The target is the Antitoxin Xre/MbcA/ParS-like toxin-binding domain-containing protein from Pseudomonas.

Target sequence: MPSAKVPRLTGLKKLEGKPLELLLRGQDTGDDPMLILRCTSEGFELLDVVNMIATSELYQQGEMVKRITGKSVRTVRRLLKEGASVRLDTPQSVIAYQYAAALELAIEVFGRQAKAESWLEQRATYFYGYVPLDLVGHALGFRMVEEYLNQIKYGVYQ

Starting minibinder: MKKSKKEKKAKKLKKKFKRSFYEAHRRIVRLGYLRGDDDEDSKSFYKFRKILEKAYRKLVRAFRKLSSQGFLSPKEQKQFREIEEAFEELR

Structure prediction before any mutation:
């Protein structure tokens, strides 16, 4: 009884790396609050977004590829095959940043990527039954997820 | 806290290694996506394989320079091993 498999971007062996760090090519987000603004205003190169996606079993799924890049798996593969220099527009670049930042922070908070990805996929009582992954795609929802993860990270409510 | 000449050199060499690492990483990811396609795209795969080879040589050079100066940390070693293993897989 075969079930249809959700399209995936690649069967590439999972590469290690911090998602946001990979998206930014290792540029430091430390004391430069304008870095993200400049990057999203220019637009991320598609290859850099795909480079980030490649670190995540969750983000490689076809639905997530489309949420993060604005393009189907098939379109992404075609553009990469052609060697096209494609940039996401600013709104899509902000979304890609949000997904990369949320995953990196969740990995830091939960200690392992599999746990972080599992948490992102599950309904959360703190978010009134919403799935964090669905919130991250909206700027206000991303702020809520980021604030919650930071509260856990720093142990605010002891 | 005064910066030493050695600290400035280490920072500069680590920055060069870091840039080379991310360039190689990007090239590996592209090849990985192309590898899943049919045989008619072997020309594109070979083209991008050559580009990866050039990026890999730059990474090896930067890694060796860090090593020869005694500036390697576990982070750079892990990053280099990751690329080396992926490059061998894609050979």
């Amino acid at each position: 009884m075969p079930s249809a498999k959700v399209p995936r971007l690649t069967g590439l062996k999972k590469l290690e790396g911090k998602p946001l760090e990979l998206l930014l090519r290792g540029q430091d987000t430390g004391d430069d609050p304008m870095l993200i603004l400049r990057c999203t205003s220019e637009g991320f190169e598609l290859l850099d977004v795909v480079n980030m996606i490649a670190t995540s079993e969750l983000y490689q799924q076809g639905e997530m590829v489309k949420r993060i890049t604005g393009k189907s798996v098939r379109t992404v593969r075609r553009l990469l095959k052609e060697g096209a220099s494609v940039r996401l527009d600013t709104p899509q670049s902000v979304i890609a940043y949000q997904y990369a930042a949320a995953l990196e922070l969740a990995i830091e908070v939960f200690g392992r990527q599999a746990k972080a990805e599992s948490w992102l996929e599950q309904r959360a009582t703190y978010f009134y039954g919403y799935v964090p992954l669905d919130l991250v795609g909206h700027a206000l929802g991303f702020r809520m997820v980021e604030e919650y993860l930071n509260q856990i990270k720093y142990g605010v409510y002891q | 806290m005064k910066k030493s000449k050695k600290e400035k050199k280490a920072k500069k060499l680590k920055k060069k290694f870091k840039r080379s690492f991310y360039e190689a990483h990007r090239r590996i990811v592209r090849l990985g996506y192309l590898r899943g396609d049919d045989d008619e795209d072997s020309k594109s795969f070979y083209k991008f394989r050559k580009i990866l080879e050039k990026a890999y040589r730059k990474l090896v050079r930067a890694f060796r320079k860090l090593s020869s100066q005694g500036f390697l940390s576990p982070k750079e070693q892990k990053q280099f091993r990751e690329i080396e293993e992926a490059f061998e897989e894609l050979r």

All structures and binding outcomes here are computer predictions, not laboratory measurements.

## Variant 1

Q: What happens when the binder takes Y33R in helix 1, with Q79A and E82K in helix 3?

A: Computed binding goes down sharply. In the baseline, the starting design, Tyr33 rests against the target's Leu9, Val50 and Leu80, while Glu82 hydrogen-bonds to the backbone of target Glu16. Gln79 has no stable partner. Putting a charge among those hydrophobic residues may be costly, but the variant cannot be placed reliably on the target, so the cause is uncertain.

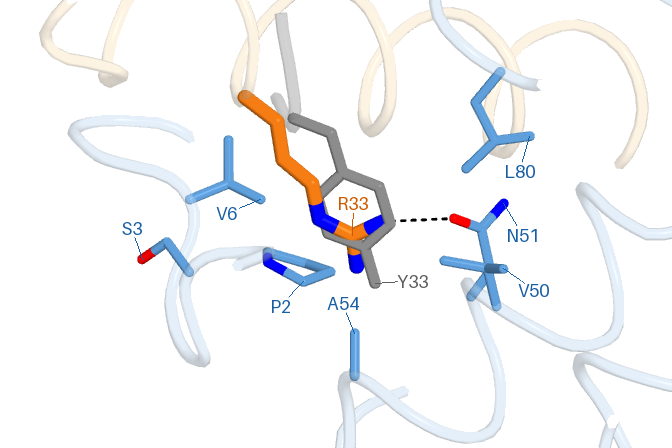
Y33R with target Val50, Asn51, Ala54 and Leu80, showing the old side chain in gray, the new in orange and the target's residues in blue. In every panel, a dashed line is a polar contact in that particular model; a bond that most other predictions lack is treated as absent in the text.

## Variant 2

Q: How does the binder fare with Y22N in helix 1 and F48L in helix 2?

A: The pair is disfavored by the calculation. Tyr22 hydrogen-bonds to target Glu21 and lies across target Glu21, Leu22, Arg25 and Gly26, whereas the small Asn22 keeps only Leu22. Phe48 covers target Lys81 and Gly83, but Leu48 just grazes Leu80 and Lys81. Both mutations remove an aromatic surface, and either could explain the drop.

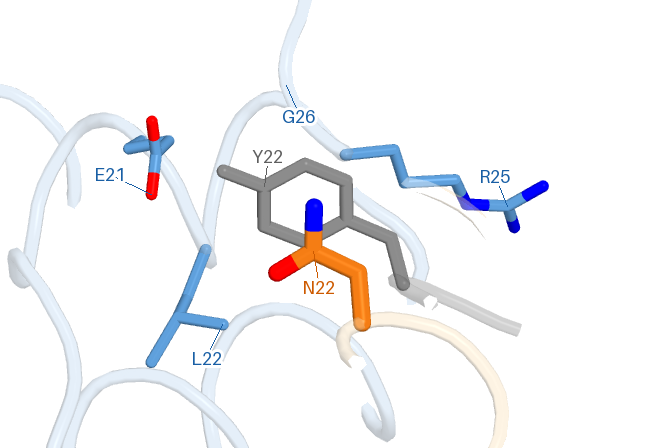
Y22N with target Glu21, Leu22, Arg25 and Gly26.

## Variant 3

Q: What comes of R30I in helix 1, D37S in the following loop and E89K in helix 3?

A: This variant is less likely to bind, by the model. Ile30 meets target Leu47 and Leu80 just as Arg30 does, although binder Val29 loses target Val50. Asp37 gives up a faint contact with target Arg77 and Lys81, and Glu89 one with Lys13. Removing acids near these positive residues may weaken longer-range attraction.

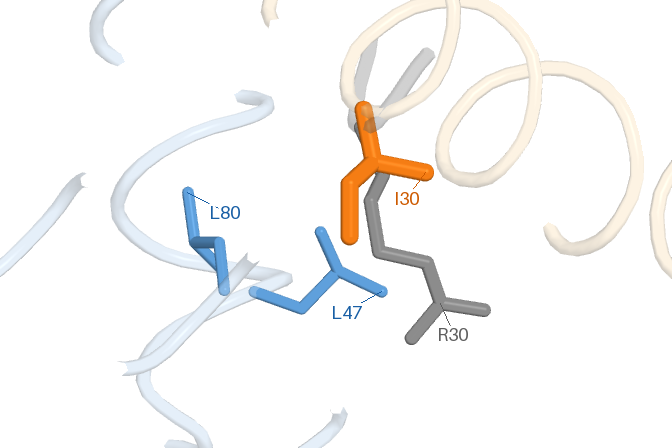
R30I with target Leu47 and Leu80.

## Variant 4

Q: What if L34H, at the end of helix 1, comes with D37E and E89D?

A: The combination is computed to be unfavorable. His34 sits against target Lys81 as Leu34 does, and the longer Glu37 reaches target Arg77 to form a salt bridge. However, the shorter Asp89 loses touch with target Lys13, and binder Glu82 comes close to the like-charged target Glu16. A new salt bridge does not guarantee a better prediction.

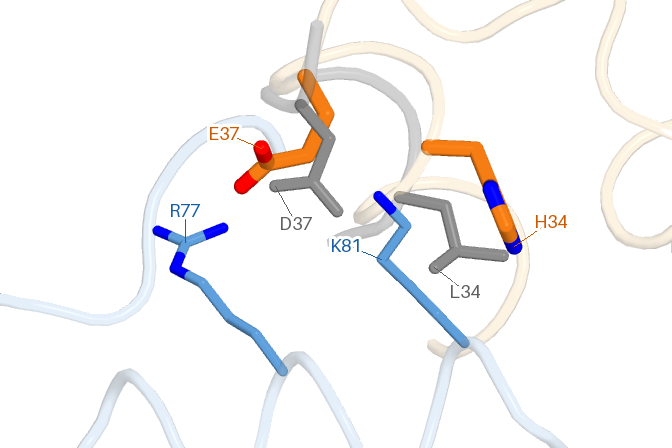
D37E and L34H with target Arg77 and Lys81.

## Variant 5

Q: How does helix 1 respond to K18H, Y22E and H25V?

A: The model finds this binder far less likely to bind, and gives it no dependable position on the target. In the baseline, Lys18 hydrogen-bonds to the backbone of target Gly26, beside the patch Tyr22 covers. His25 lies against target Leu15 and Leu22 and hydrogen-bonds to Asn51. Valine's side chain cannot make that bond, and Glu22 brings an acid toward target Glu21, so several causes are plausible.

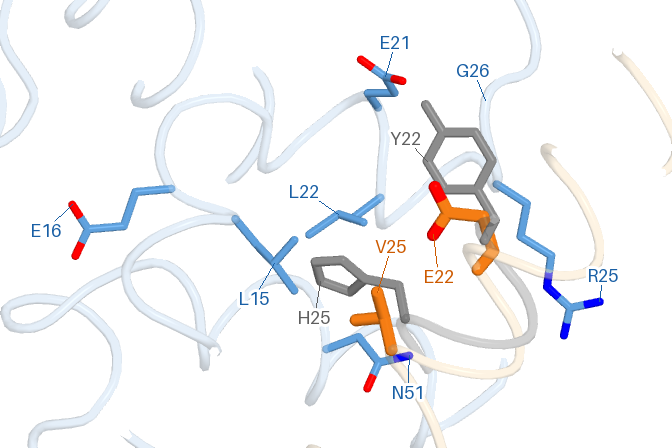
Y22E and H25V with target Leu15, Glu21, Leu22, Arg25 and Asn51.

## Variant 6

Q: What is the effect of E23H in helix 1 together with E89V?

A: Computed binding goes down. Glu23 forms a salt bridge with target Arg25, which the largely uncharged His23 does not replace. Val89 loses the light contact with target Lys13. Binder Asp38 picks up a salt bridge to target Lys81, apparently without making up the difference.

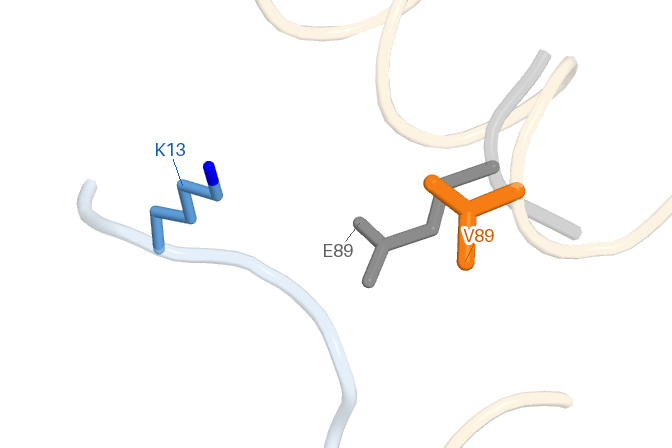
E89V with target Lys13.

## Variant 7

Q: What follows from R26N in helix 1 and D41F in the loop after it?

A: The mutations are predicted to be severely damaging. Although close to the positive target Arg25, Arg26 forms salt bridges with target Glu45 and Asp48. The short, neutral Asn26 hydrogen-bonds to Asp48 and still touches Leu47, but loses both bridges. Phe41 drops the contact Asp41 makes with target Lys81. The binder also shifts, breaking helix 3's bonds to target Glu16. The lost charge pairing is a likely cause, though Phe41 may contribute.

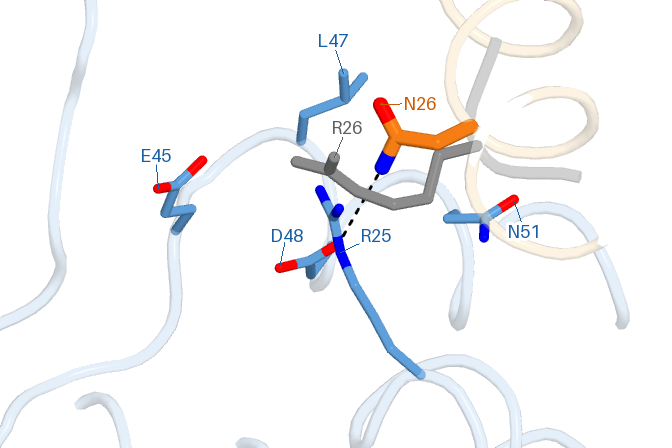
R26N with target Arg25, Glu45, Leu47, Asp48 and Asn51.

## Variant 8

Q: How do Y33G and E82Q perform together?

A: The calculation disfavors them. Gly33 makes a backbone hydrogen bond to target Arg77, but has no side chain to cover target Leu9, Val50 and Leu80. Gln82 preserves the bond to target Glu16's backbone and also leans on Leu15. Glycine is the likelier culprit, since it removes packing and tends to destabilize helices.

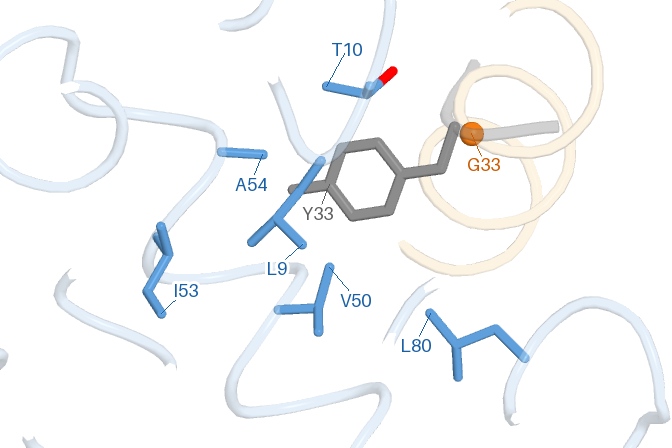
Y33G with target Leu9, Val50 and Leu80.

## Variant 9

Q: What do V29T and Y33L in helix 1 do alongside Y46K in helix 2?

A: Computed binding goes up. Thr29, about the size of valine, stays against target Val50 and Asn51, trades Ala54 for Leu12, and adds a hydrogen bond to Asn51. Leu33 lets go of target Val50 and Leu80 but keeps Leu9, and meets Arg77 through both packing and a backbone hydrogen bond. Position 46 has no lasting target contact with either residue. The new bonds may explain the gain, though no mutation is tested alone. All three enter the baseline.

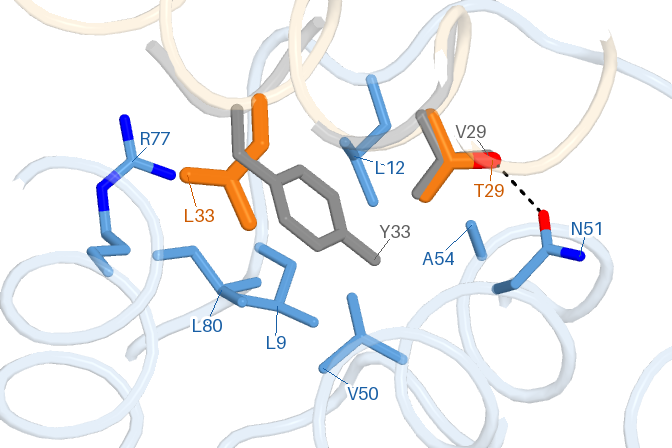
Y33L and V29T with target Leu9, Leu12, Val50, Asn51 and Arg77.

## Variant 10

Q: How does this baseline take R27F in helix 1 with E82A?

A: The result is computed to be unfavorable. Arg27 only brushes target Leu47, and Phe27 finds no partner. Glu82 now rests on target Leu15, while Ala82 touches Glu16 instead. Contacts form elsewhere, including a salt bridge from binder Lys75 to target Glu21, but binder Glu23 loses its bridge to target Arg25 and Arg26 loses some packing. The harm may therefore be indirect.

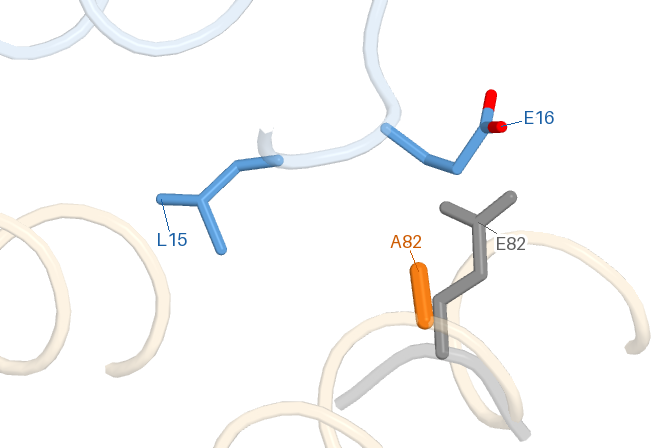
E82A with target Leu15 and Glu16.

## Variant 11

Q: What happens with R27K, the loop mutation D39E, and E89K?

A: Predicted binding falls steeply, although two of the mutations conserve charge. Glu39 loses the salt bridge Asp39 makes with target Lys81, and Lys27 leaves target Leu47. Binder Ser44 loses its bond to target Lys81's backbone, and Phe48 parts from target Gly83. Position 89 has no steady contact before or after. A looser hold around Lys81 may matter, but the contacts do not fully explain so large a drop.

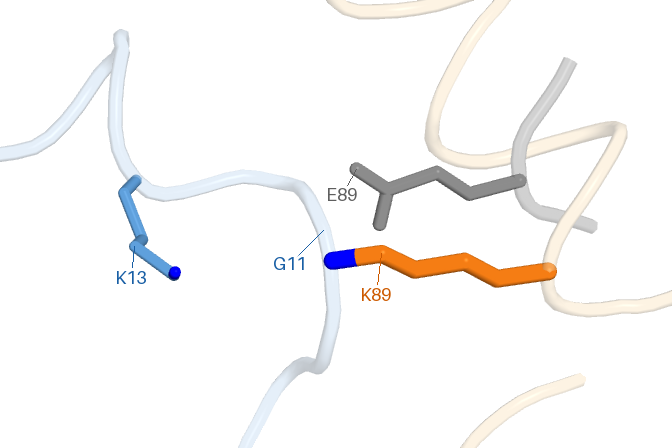
E89K with target Gly11 and Lys13.

## Variant 12

Q: What does F48H in helix 2 do when paired with E82Q?

A: The pair is favored by the calculation. Phe48 merely rests on target Gly83, whereas the polar ring of His48 hydrogen-bonds to the backbone of target Leu80 and Lys81. These lie at a helix end, where backbone carbonyls often lack partners. Gln82 moves from target Leu15 to Glu16, and being neutral it avoids repelling that acid. Either mutation may help, and both are carried into the baseline.

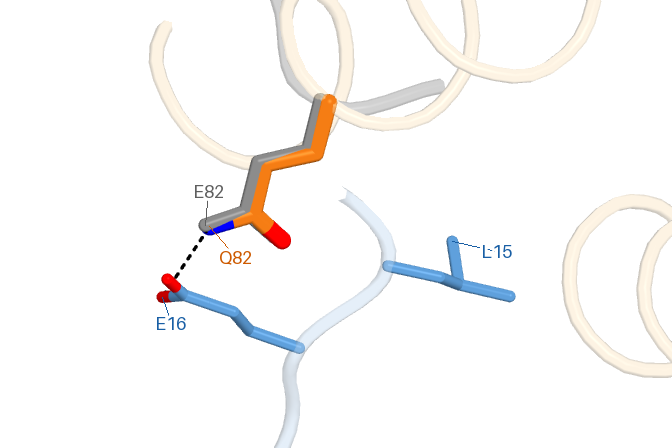
E82Q with target Leu15 and Glu16.

## Variant 13

Q: What results from I28A and G36E in helix 1, plus D37E?

A: They are predicted to be tolerated, with no clear gain, so the baseline stays. Ile28 presses on target Leu15, while the smaller Ala28 only skims Leu12 and Leu15. Glu36 reaches target Thr10, where glycine makes no contact, and Glu37 exchanges a faint touch on target Lys81 for packing on Arg77. Gains and losses may cancel, or all may be minor.

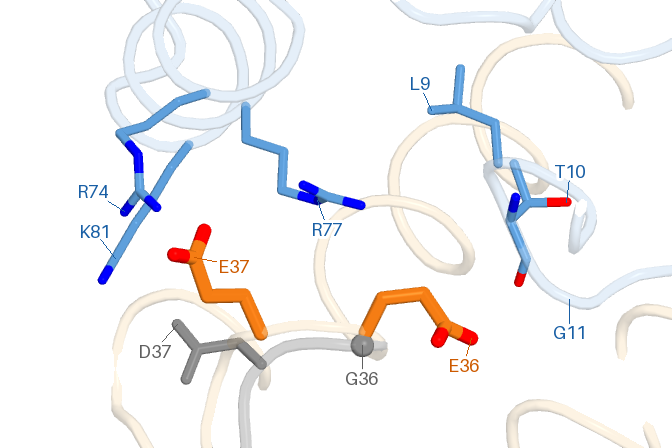
G36E and D37E with target Thr10, Arg77 and Lys81.

## Variant 14

Q: And what about I28A and D37E without G36E?

A: Computed binding again stays about level, and neither mutation is kept. Ala28 and Glu37 behave as before, while binder Ala86 settles against target Leu15, perhaps offsetting the missing isoleucine. Comparing the two variants isolates G36E, whose contact with target Thr10 evidently adds little.

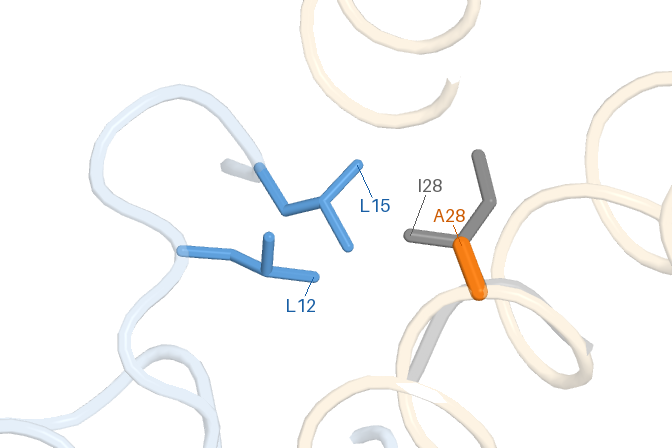
I28A with target Leu12 and Leu15.

## Variant 15

Q: How does Y22E fare with E85H and A86V in helix 3?

A: This design is much less likely to bind, by the model. Glu22 keeps target Leu22 but loses tyrosine's hydrogen bond and broad coverage, and sets its negative charge beside target Glu21. Binder Lys18 switches from target Gly26 to Glu21, and Glu23's bridge to target Arg25 breaks. His85 loses just a glancing contact with target Lys14, and Val86, like alanine, hardly meets target Leu15. Y22E is thus the leading suspect, consistent with both earlier variants that replace Tyr22.

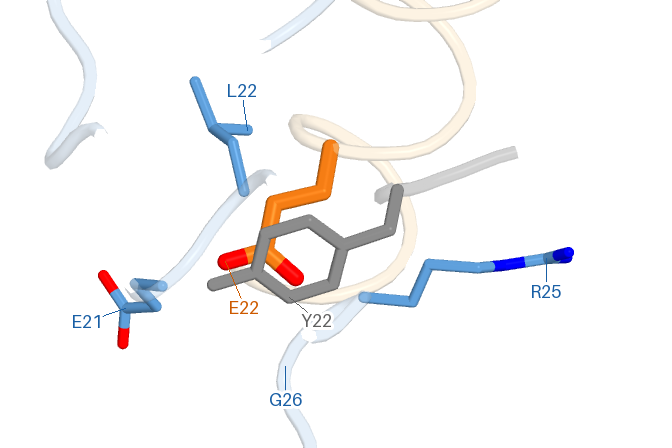
Y22E with target Glu21, Leu22, Arg25 and Gly26.

## Variant 16

Q: What is the outcome of R30K with E85K?

A: The calculation strongly disfavors them. Lys30 keeps arginine's contacts with target Leu47 and Leu80 and adds a hydrogen bond to Leu80's backbone. Binder His48 loses its own bond to that backbone, possibly through competition, and the Glu23 salt bridge disappears. Lys85 loses the light contact with target Lys14 and may be repelled by it. Which mutation matters more is unresolved.

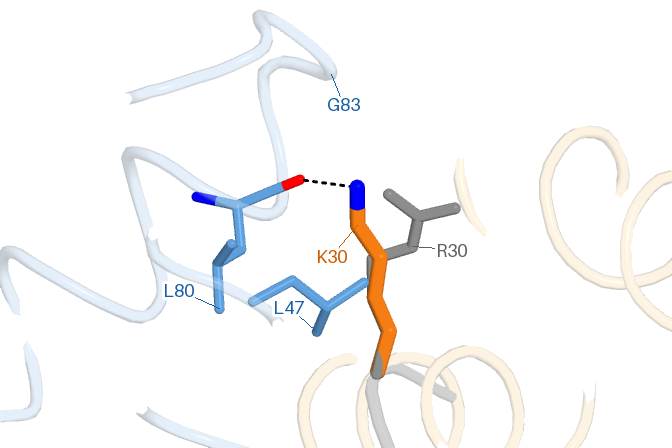
R30K with target Leu47, Leu80 and Gly83.

## Variant 17

Q: What about R30A, combined with S67E in helix 2?

A: The model predicts that these are tolerated, leaving the baseline unchanged. Ala30 scarcely reaches target Leu47 and loses Leu80, but binder Arg27 and Leu34 take up those respective contacts. Binder Ser44 gains a bond to target Leu80's backbone as His48 loses one to Lys81's. Position 67 makes no steady contact either way. Arg30 therefore seems dispensable when its neighbors can compensate.

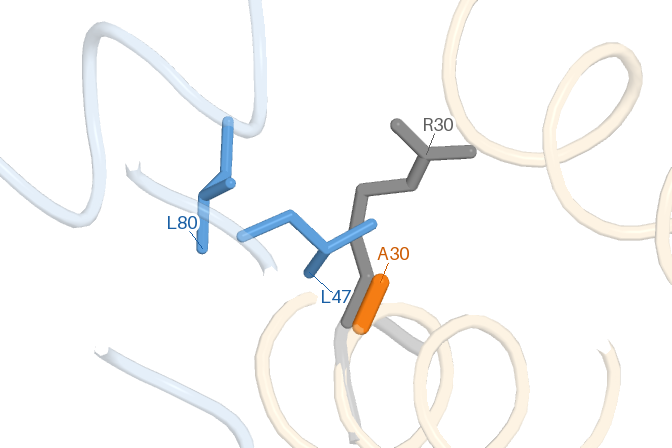
R30A with target Leu47 and Leu80.

## The resulting design

The best design is variant 12, carrying V29T, Y33L, Y46K, F48H and E82Q. Its modelled interface is confident, and it is predicted to be far more likely to bind than the start.

Final sequence: MKKSKKEKKAKKLKKKFKRSFYEAHRRITRLGLLRGDDDEDSKSFKKHRKILEKAYRKLVRAFRKLSSQGFLSPKEQKQFRQIEEAFEELR

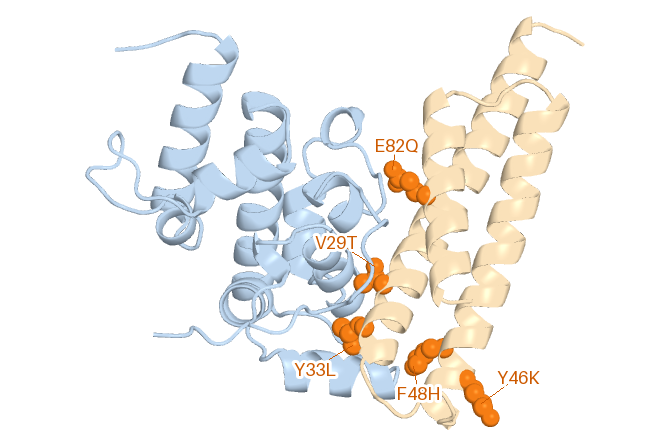
The final complex, with the target in pale blue, the binder in pale orange and side chains that differ from the start as orange spheres.

Most mutations are tested in groups, so single-position preferences are inferences. The predictions favor an interface carried by binder helix 1: aromatic Tyr22 across target Glu21, Leu22, Arg25 and Gly26, acidic Glu23 facing target Arg25, and long, positive Arg26 reaching target Glu45 and Asp48. They also favor Lys18 bonding to target Gly26, His25 and Thr29 bonding to target Asn51, and hydrophobic Leu33 against target Leu9 and Arg77.

On the other helices, the predictions favor a hydrogen-bond donor such as His48 for the backbone of target Leu80 and Lys81, and neutral Gln82 beside target Glu16. Binder positions 28, 30, 36, 37 and 67 accept some substitutions without clear benefit.

The calculations argue against a small or acidic residue at binder position 22, losing the charge at 23 or 26, and glycine or arginine at 33. Glu85 and Glu89, near the target's lysine-bearing loop, also seem best left alone, since every variant that replaces either is disfavored.